Mutational analysis of a minibinder against a Sphingobacterium PsbP C-terminal domain-containing protein

The starting design was a helical minibinder of 79 residues, modelled with its second helix lying across strands and loops of the target, a PsbP C-terminal domain-containing protein from Sphingobacterium. All structures and outcomes reported here were computed, and although plausible, they have not been verified by experiment.

Target sequence: MKKTLLLLTLLVFLSTTNGQEQYLNKDFGFEAVIPKEWSVYKETPAPTSNYMIIAWGMPKLYSEMEKEEIENSVSITCIKSPNIKDAEDLAEKDYKRVSGFAQKIHRQKADSSEILAYYTSSIIKMKYYVTKQYFIHRNGIGYIINFTATPGTFTTNQPKFEEFFKTVKIE

Starting binder sequence: SDEKEFAKSPAFINLLKYLRAVYDQAAWKAKFLKEEGDTEEDFAMVEKSEKKIKILEKLFDFILKRFPESEEIKKILSN

Folding the sequences together gives this model.
Amino acid sequence: MKKTLLLLTLLVFLSTTNGQEQYLNKDFGFEAVIPKEWSVYKETPAPTSNYMIIAWGMPKLYSEMEKEEIENSVSITCIKSPNIKDAEDLAEKDYKRVSGFAQKIHRQKADSSEILAYYTSSIIKMKYYVTKQYFIHRNGIGYIINFTATPGTFTTNQPKFEEFFKTVKIE
Amino acid sequence: SDEKEFAKSPAFINLLKYLRAVYDQAAWKAKFLKEEGDTEEDFAMVEKSEKKIKILEKLFDFILKRFPESEEIKKILSN
């Protein structure tokens, strides 16, 4: 099924110029299927030969808990660095970078030794966020795949993020 | 009067919003880790979070009773 889906996805990409459902990044060795209703964040840093980030906003939804419309986000960060040895090292270095405003909540038991999953939290501008994170290291490239939401929106949108994560193929 | 003006100040309102975020964090962590936690560290975090919830609930109750006419404070601190 996944190999058949990959083949069909590649054929669709070849038959459509700028299709929003398929994203292929040859420089960083991954592909994913992006839901059409997600919007691309345009303020992310420009990629370099060894670093990129791409991020999307999920459709806004009103939250009774936060009493406002909330936009959850999804991002993929790719890092080529000889100083990152595996997924555990990638996760440790990423946490060091953000530990001033974020804290680990829980490490999820993994079905695979190549994929680490964490829940982390932060308070930014007086609002609490939870981030579900996947860390993968393969072929010298670190991948950080994040879903960030508020308590009032997390349960609604997490399944959509998990379906997206299933479409992510790393070479 | 001075106290009532303080209660409307942006600084105080932002402090209450921050305290509400700290409460929401503790509540989410406790609920999540009660359901998904499986280590002694997870259980210790539940206990720490529940203590924080208890302290903040007492503080919010005090503030709500002190400023019962403030719809803005009620919106921030009430569920």

Early in helix 2, binder Asn14 and Lys17 rested on target Met126, Tyr18 on Ile123, and Ala21 on Ile123 and Lys127. Binder Asp24 and Gln25 met target Tyr128, with Gln25 also hydrogen-bonded to Ser121. The binder's Trp28 occupied a hydrophobic patch formed by target Ile105, Tyr128, Val130, Pro151 and Phe154. Further along, binder Lys29 hydrogen-bonded to target Gln103, while Phe32 and Leu33 covered Ile105 and His106. Beyond this helix, binder Asp38 formed a salt bridge with target Lys109, Asp42 hydrogen-bonded to His106, and Lys75 lay against Lys67.

Each variant was built on the best design so far, termed the reference, and compared with it. All mutations were in the binder.

The first variant combined K17L and F32Y, and its predicted binding was much weaker. In the starting design, Lys17 lay on target Met126 and Phe32 on Ile105, His106 and Tyr119. The variant could not be placed reliably on the target, so its contacts were unknown. The added hydroxyl at position 32 may have been hard to accommodate, but either mutation could have been responsible.

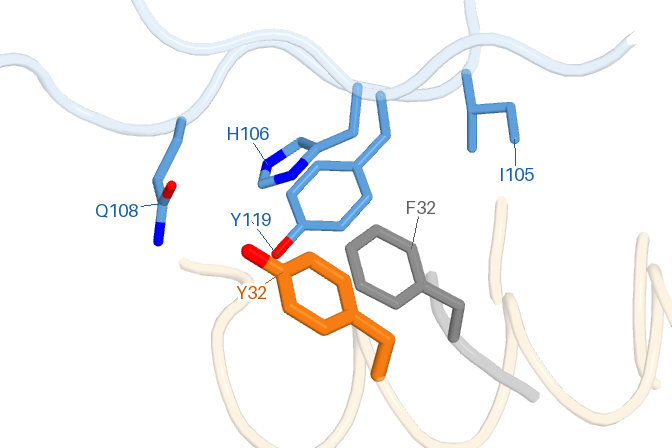
F32Y beside target Ile105, His106, Gln108 and Tyr119, with the old side chain in gray, the new one in orange and target residues in blue. Dashes in these pictures mark polar contacts in a single prediction; the text follows the consensus of the predictions, so the two can differ.

With K17V and A21Y, predicted binding was essentially unchanged. The shorter Val17 lost the contact with target Met126. Tyr21 gave up alanine's contact with Ile123, kept Lys127 and reached Met65, Glu66 and Tyr128, forming hydrogen bonds to Glu66 and the Tyr128 backbone. Elsewhere, binder Asn14 and Tyr18 lost their contacts, Asp24 moved from Tyr128 to Met65, and Glu36 and Met45 engaged target His106 and Ile105, respectively. Gains and losses apparently cancelled, and the starting design remained the reference.

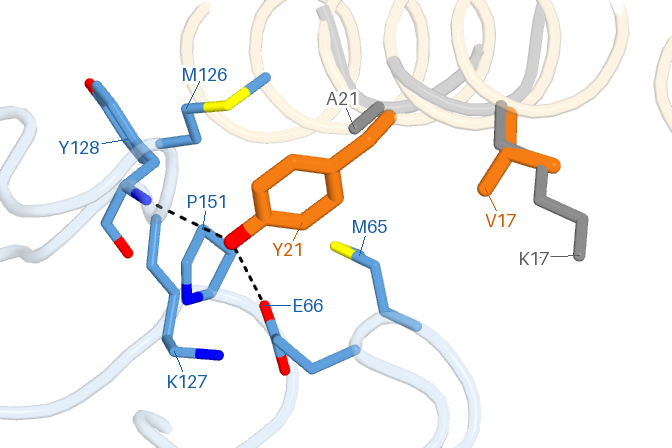
A21Y and K17V, with the old binder laid onto the new pose, near target Met65, Glu66, Met126, Lys127, Tyr128 and Pro151.

The pair K17W and D42Q scored far below the reference. It put a bulky ring where lysine had met target Met126, and removed the charge from the helix 3 residue that had hydrogen-bonded to His106. Either change might have disturbed an edge of the interface, but no dependable model of the complex emerged to distinguish them.

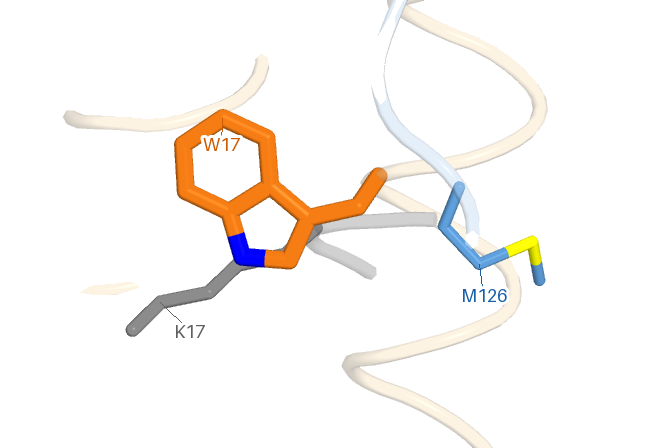
K17W next to target Met126.

E36L, near the end of helix 2, was expected to reduce affinity. Glu36 had only grazed target His106, and the leucine variant had no well-defined position on the target. So marginal a contact did not explain the loss, although a largely exposed site may suit a charged side chain better than a hydrophobic one.

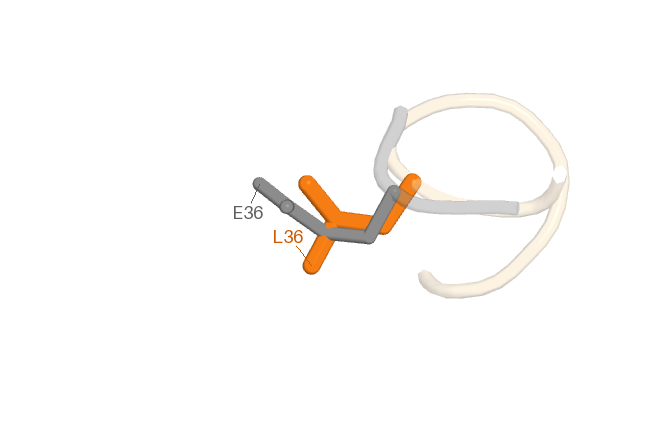
E36L, with no target residue close enough to be drawn.

D24L left predicted binding about the same. Whereas aspartate had rested on target Tyr128, leucine settled against Met65. Binder Arg20 gained a hydrogen bond to the Met65 backbone but also approached the like charge of target Lys67. The variant seemed to trade one set of contacts for another, and it was not retained.

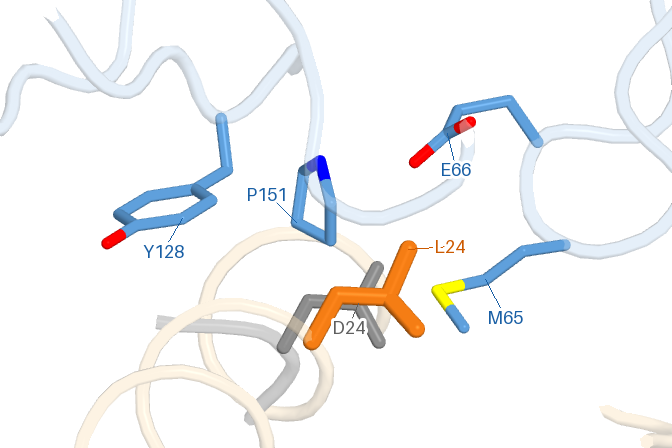
D24L among target Met65, Glu66, Tyr128 and Pro151.

Predicted binding fell sharply when N14L was paired with F32N. Asn14 had touched target Met126, and the Phe32 ring had covered Ile105, His106 and Tyr119. The variant's placement was too uncertain to interpret. A small amide would probably cover less of that surface than a ring, although the effect of N14L could not be separated out.

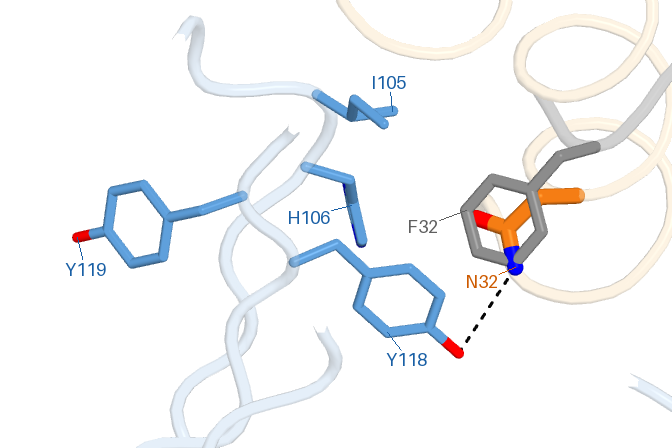
F32N with target Ile105, His106, Tyr118 and Tyr119.

The variant carrying F12Y and V22L, both in helix 2, scored above the reference. Position 12 made no consistent contact with the target as either phenylalanine or tyrosine. Val22 had only just reached target Ile123, whereas the longer leucine packed against it. Closer contact between these aliphatic side chains was a plausible source of the gain, though neither mutation was tested alone. Both were carried forward in the new reference.

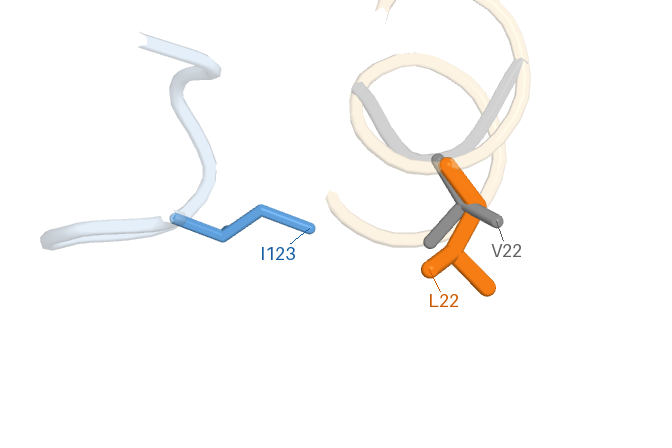
V22L beside target Ile123.

K74M, in helix 4, was expected to reduce affinity greatly. Lys74 had been at the fringe of the interface, scarcely in reach of target Lys67, and the methionine variant yielded no trustworthy complex. The contacts offered no explanation for a loss of this size.

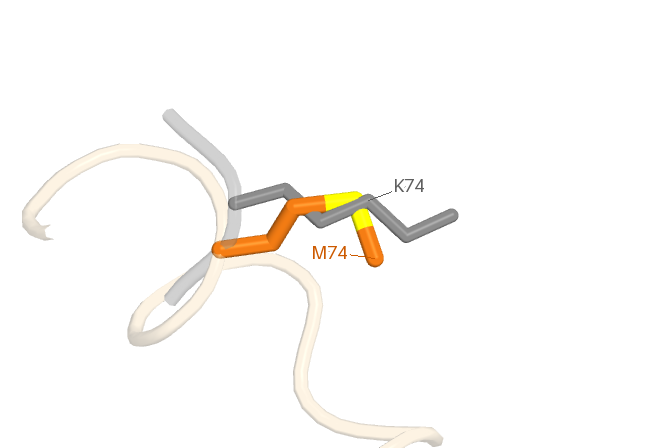
K74M, with no target residue near enough to appear.

For L33I, predicted binding was much weaker. Leu33 had lain against target Ile105 and His106, but with isoleucine the binder found no convincing orientation. The two side chains are similar in size and hydrophobicity, so shape probably mattered: isoleucine branches closer to the backbone, which alters its reach and is less favorable in a helix.

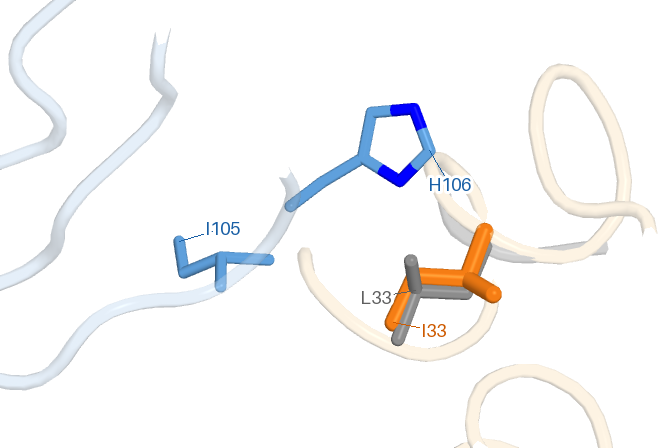
L33I facing target Ile105 and His106.

Together, Q25W and W28F scored far below the reference. Gln25 had hydrogen-bonded to target Ser121 and touched Tyr128, while Trp28 had spanned Ile105, Tyr119, Tyr128, Val130, Pro151 and Phe154. No reliable binding geometry was obtained. A smaller ring may have underfilled the central hydrophobic patch, a tryptophan at position 25 may have crowded its edge, or both.

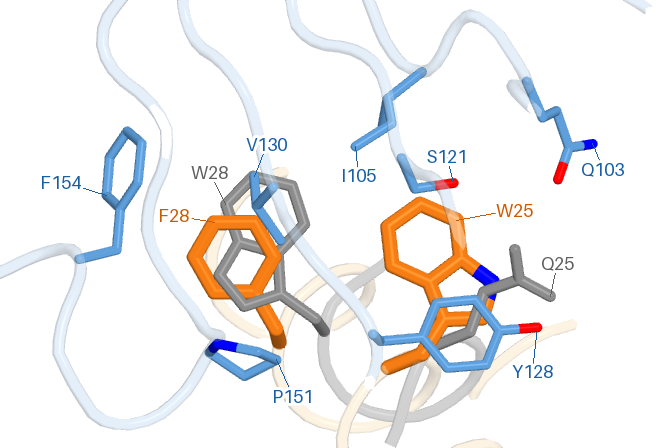
W28F and Q25W with target Gln103, Ile105, Ser121, Tyr128, Val130, Pro151 and Phe154.

With F32H, predicted binding was stronger. In the reference, Phe32 lay against target His106 and Tyr119. Histidine preserved that packing and added a hydrogen bond to His106, suggesting that this partly polar surface suited a compact aromatic ring with hydrogen-bonding nitrogens. Because the mutation was made alone, the gain could be assigned to it, and the variant became the reference.

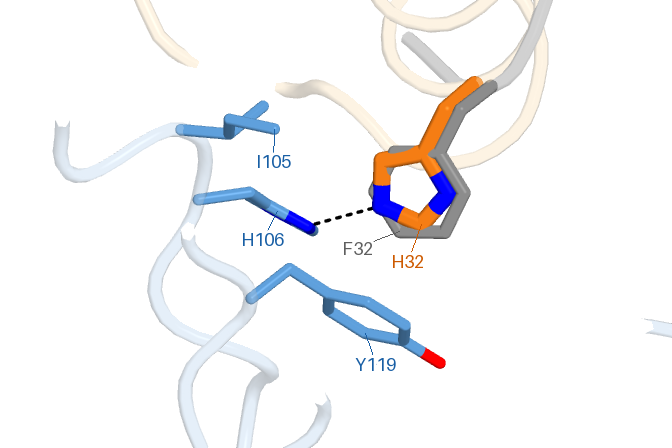
F32H alongside target Ile105, His106 and Tyr119.

Combining A21W with L33F greatly reduced predicted binding. Large rings replaced the alanine that met target Ile123 and Lys127 and the leucine that met Ile105 and His106, and the resulting complex was poorly determined. Tyrosine had been tolerated at position 21 alongside K17V, so bulk there was not necessarily the cause. Position 33 had already proved sensitive, but its share of this loss was unknown.

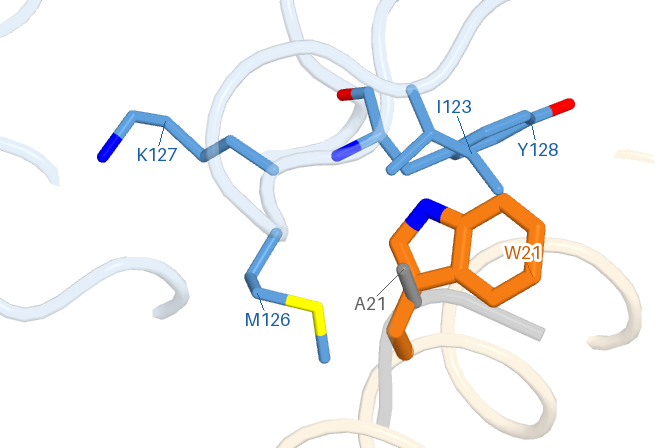
A21W near target Ile123, Met126, Lys127 and Tyr128.

S78D, in the C-terminal tail, made no appreciable difference to predicted binding. Serine and aspartate both hydrogen-bonded to target Lys67 through the binder's backbone, which probably explained why the side chain mattered little. No salt bridge appeared, and the reference kept Ser78.

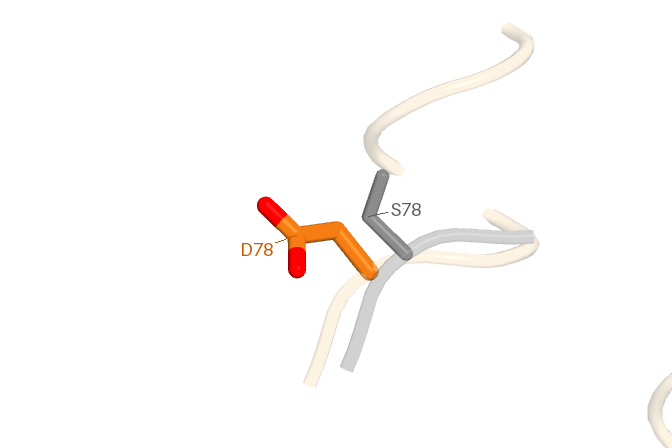
S78D, with no target residue sufficiently close to be shown.

G37K scored far below the reference. Gly37, in the loop after helix 2, had made only glancing contact with target His106, and the lysine variant could not be positioned with any certainty. Glycine can adopt backbone angles that strain other residues, so it may have been needed for the turn leading to binder Asp38.

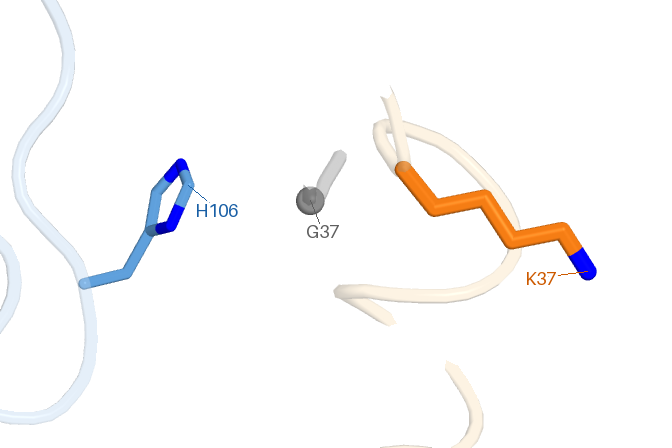
G37K near target His106.

Predicted binding was much weaker with Y18F and G37L. Tyr18 had rested on target Ile123 and Met126, and Gly37 had brushed His106, but the variant gave no credible arrangement to compare. The result was consistent with a need for glycine in the turn, although loss of the tyrosine hydroxyl may also have contributed.

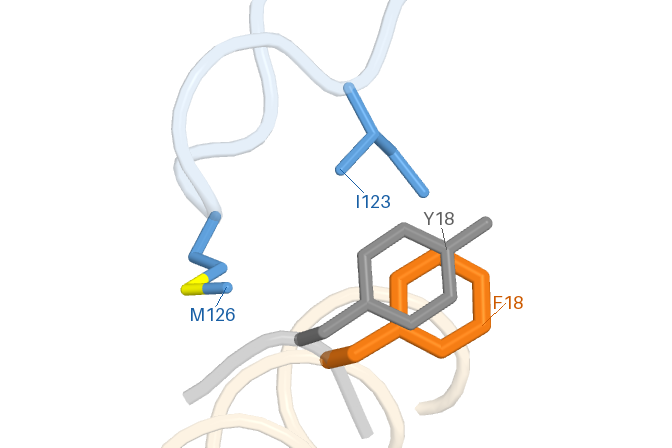
Y18F beside target Ile123 and Met126.

H32Q with N79D was expected to reduce affinity substantially. His32 had packed against target His106 and Tyr119 and hydrogen-bonded to the former, while the terminal Asn79 hardly reached Lys67. The variant's binding mode was unresolved. Glutamine can form hydrogen bonds but lacks a ring, so the result echoed the variant containing F32N, though in both cases a second mutation was present.

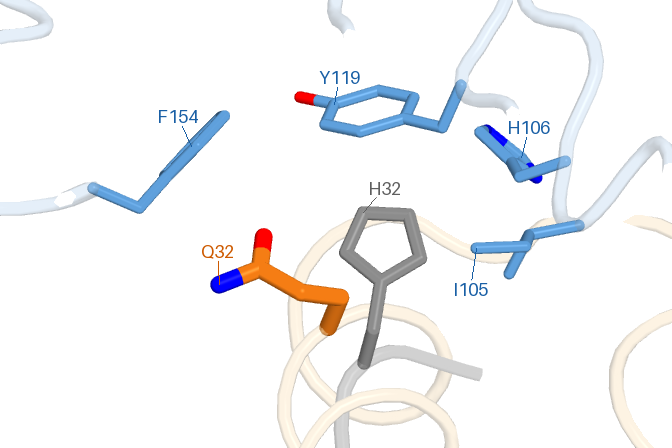
H32Q with target Ile105, His106, Tyr119 and Phe154.

Predicted binding was improved by D24N with M45E. Asp24 had lain on target Tyr128, close to the like charge of Glu66. Asparagine kept the Tyr128 contact without that charge. Position 45, in helix 3, had no persistent target contact before or after, and binder Gln25 lost its hydrogen bond to Ser121. Relief of repulsion may have helped, but D24N was not tested alone, and D24L had removed the same charge without benefit while losing the Tyr128 contact. Both new mutations were retained.

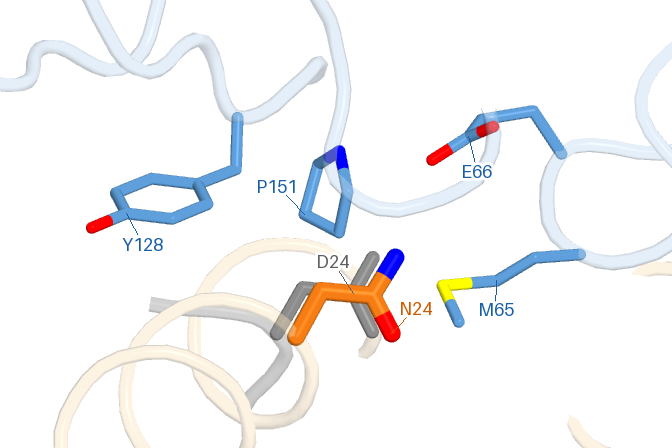
D24N among target Met65, Glu66, Tyr128 and Pro151.

This variant was the best design overall. It carried F12Y, V22L, D24N, F32H and M45E, scored far above the starting design and had a confidently predicted interface.

Final binder sequence: SDEKEFAKSPAYINLLKYLRALYNQAAWKAKHLKEEGDTEEDFAEVEKSEKKIKILEKLFDFILKRFPESEEIKKILSN

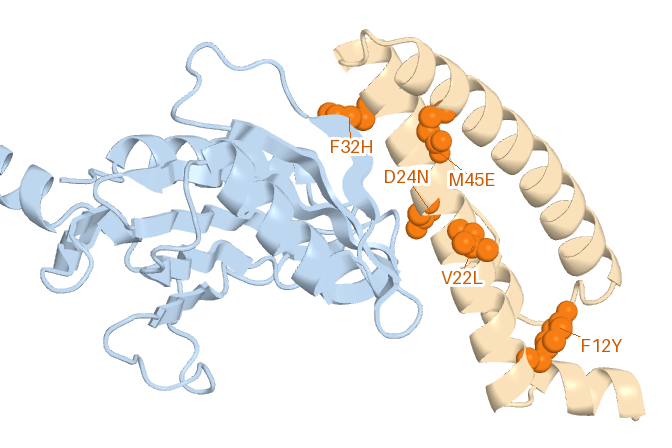
The whole final complex, with the target in pale blue, the binder in pale orange and side chains that differ from the start as orange spheres.

Overall, the predictions favored a helix centered on binder Trp28, whose large ring covered target Ile105, Tyr119, Tyr128, Val130 and Pro151. Around target His106, they favored a compact, hydrogen-bonding ring at binder position 32 and leucine at 33. Neutral amides at 24 and 25 suited target Tyr128, while binder Asn14, Lys17, Tyr18 and Ala21 covered the stretch comprising Ile123, Met126 and Lys127. Leucine at 22 was favored together with Tyr12, although its contact with Ile123 was not evident in the final model. Binder Lys29 and Asp38 supplied polar partners for target Gln103 and Lys109, and Lys75 and the Ser78 backbone met Lys67.

The predictions argued against replacing binder Gly37, putting isoleucine at 33, and exchanging the charged Glu36 or Lys74 for the hydrophobic residues tested. On the less certain evidence of paired mutations, they also disfavored a smaller ring at 28, an amide or tyrosine at 32, and a negative charge beside target Glu66.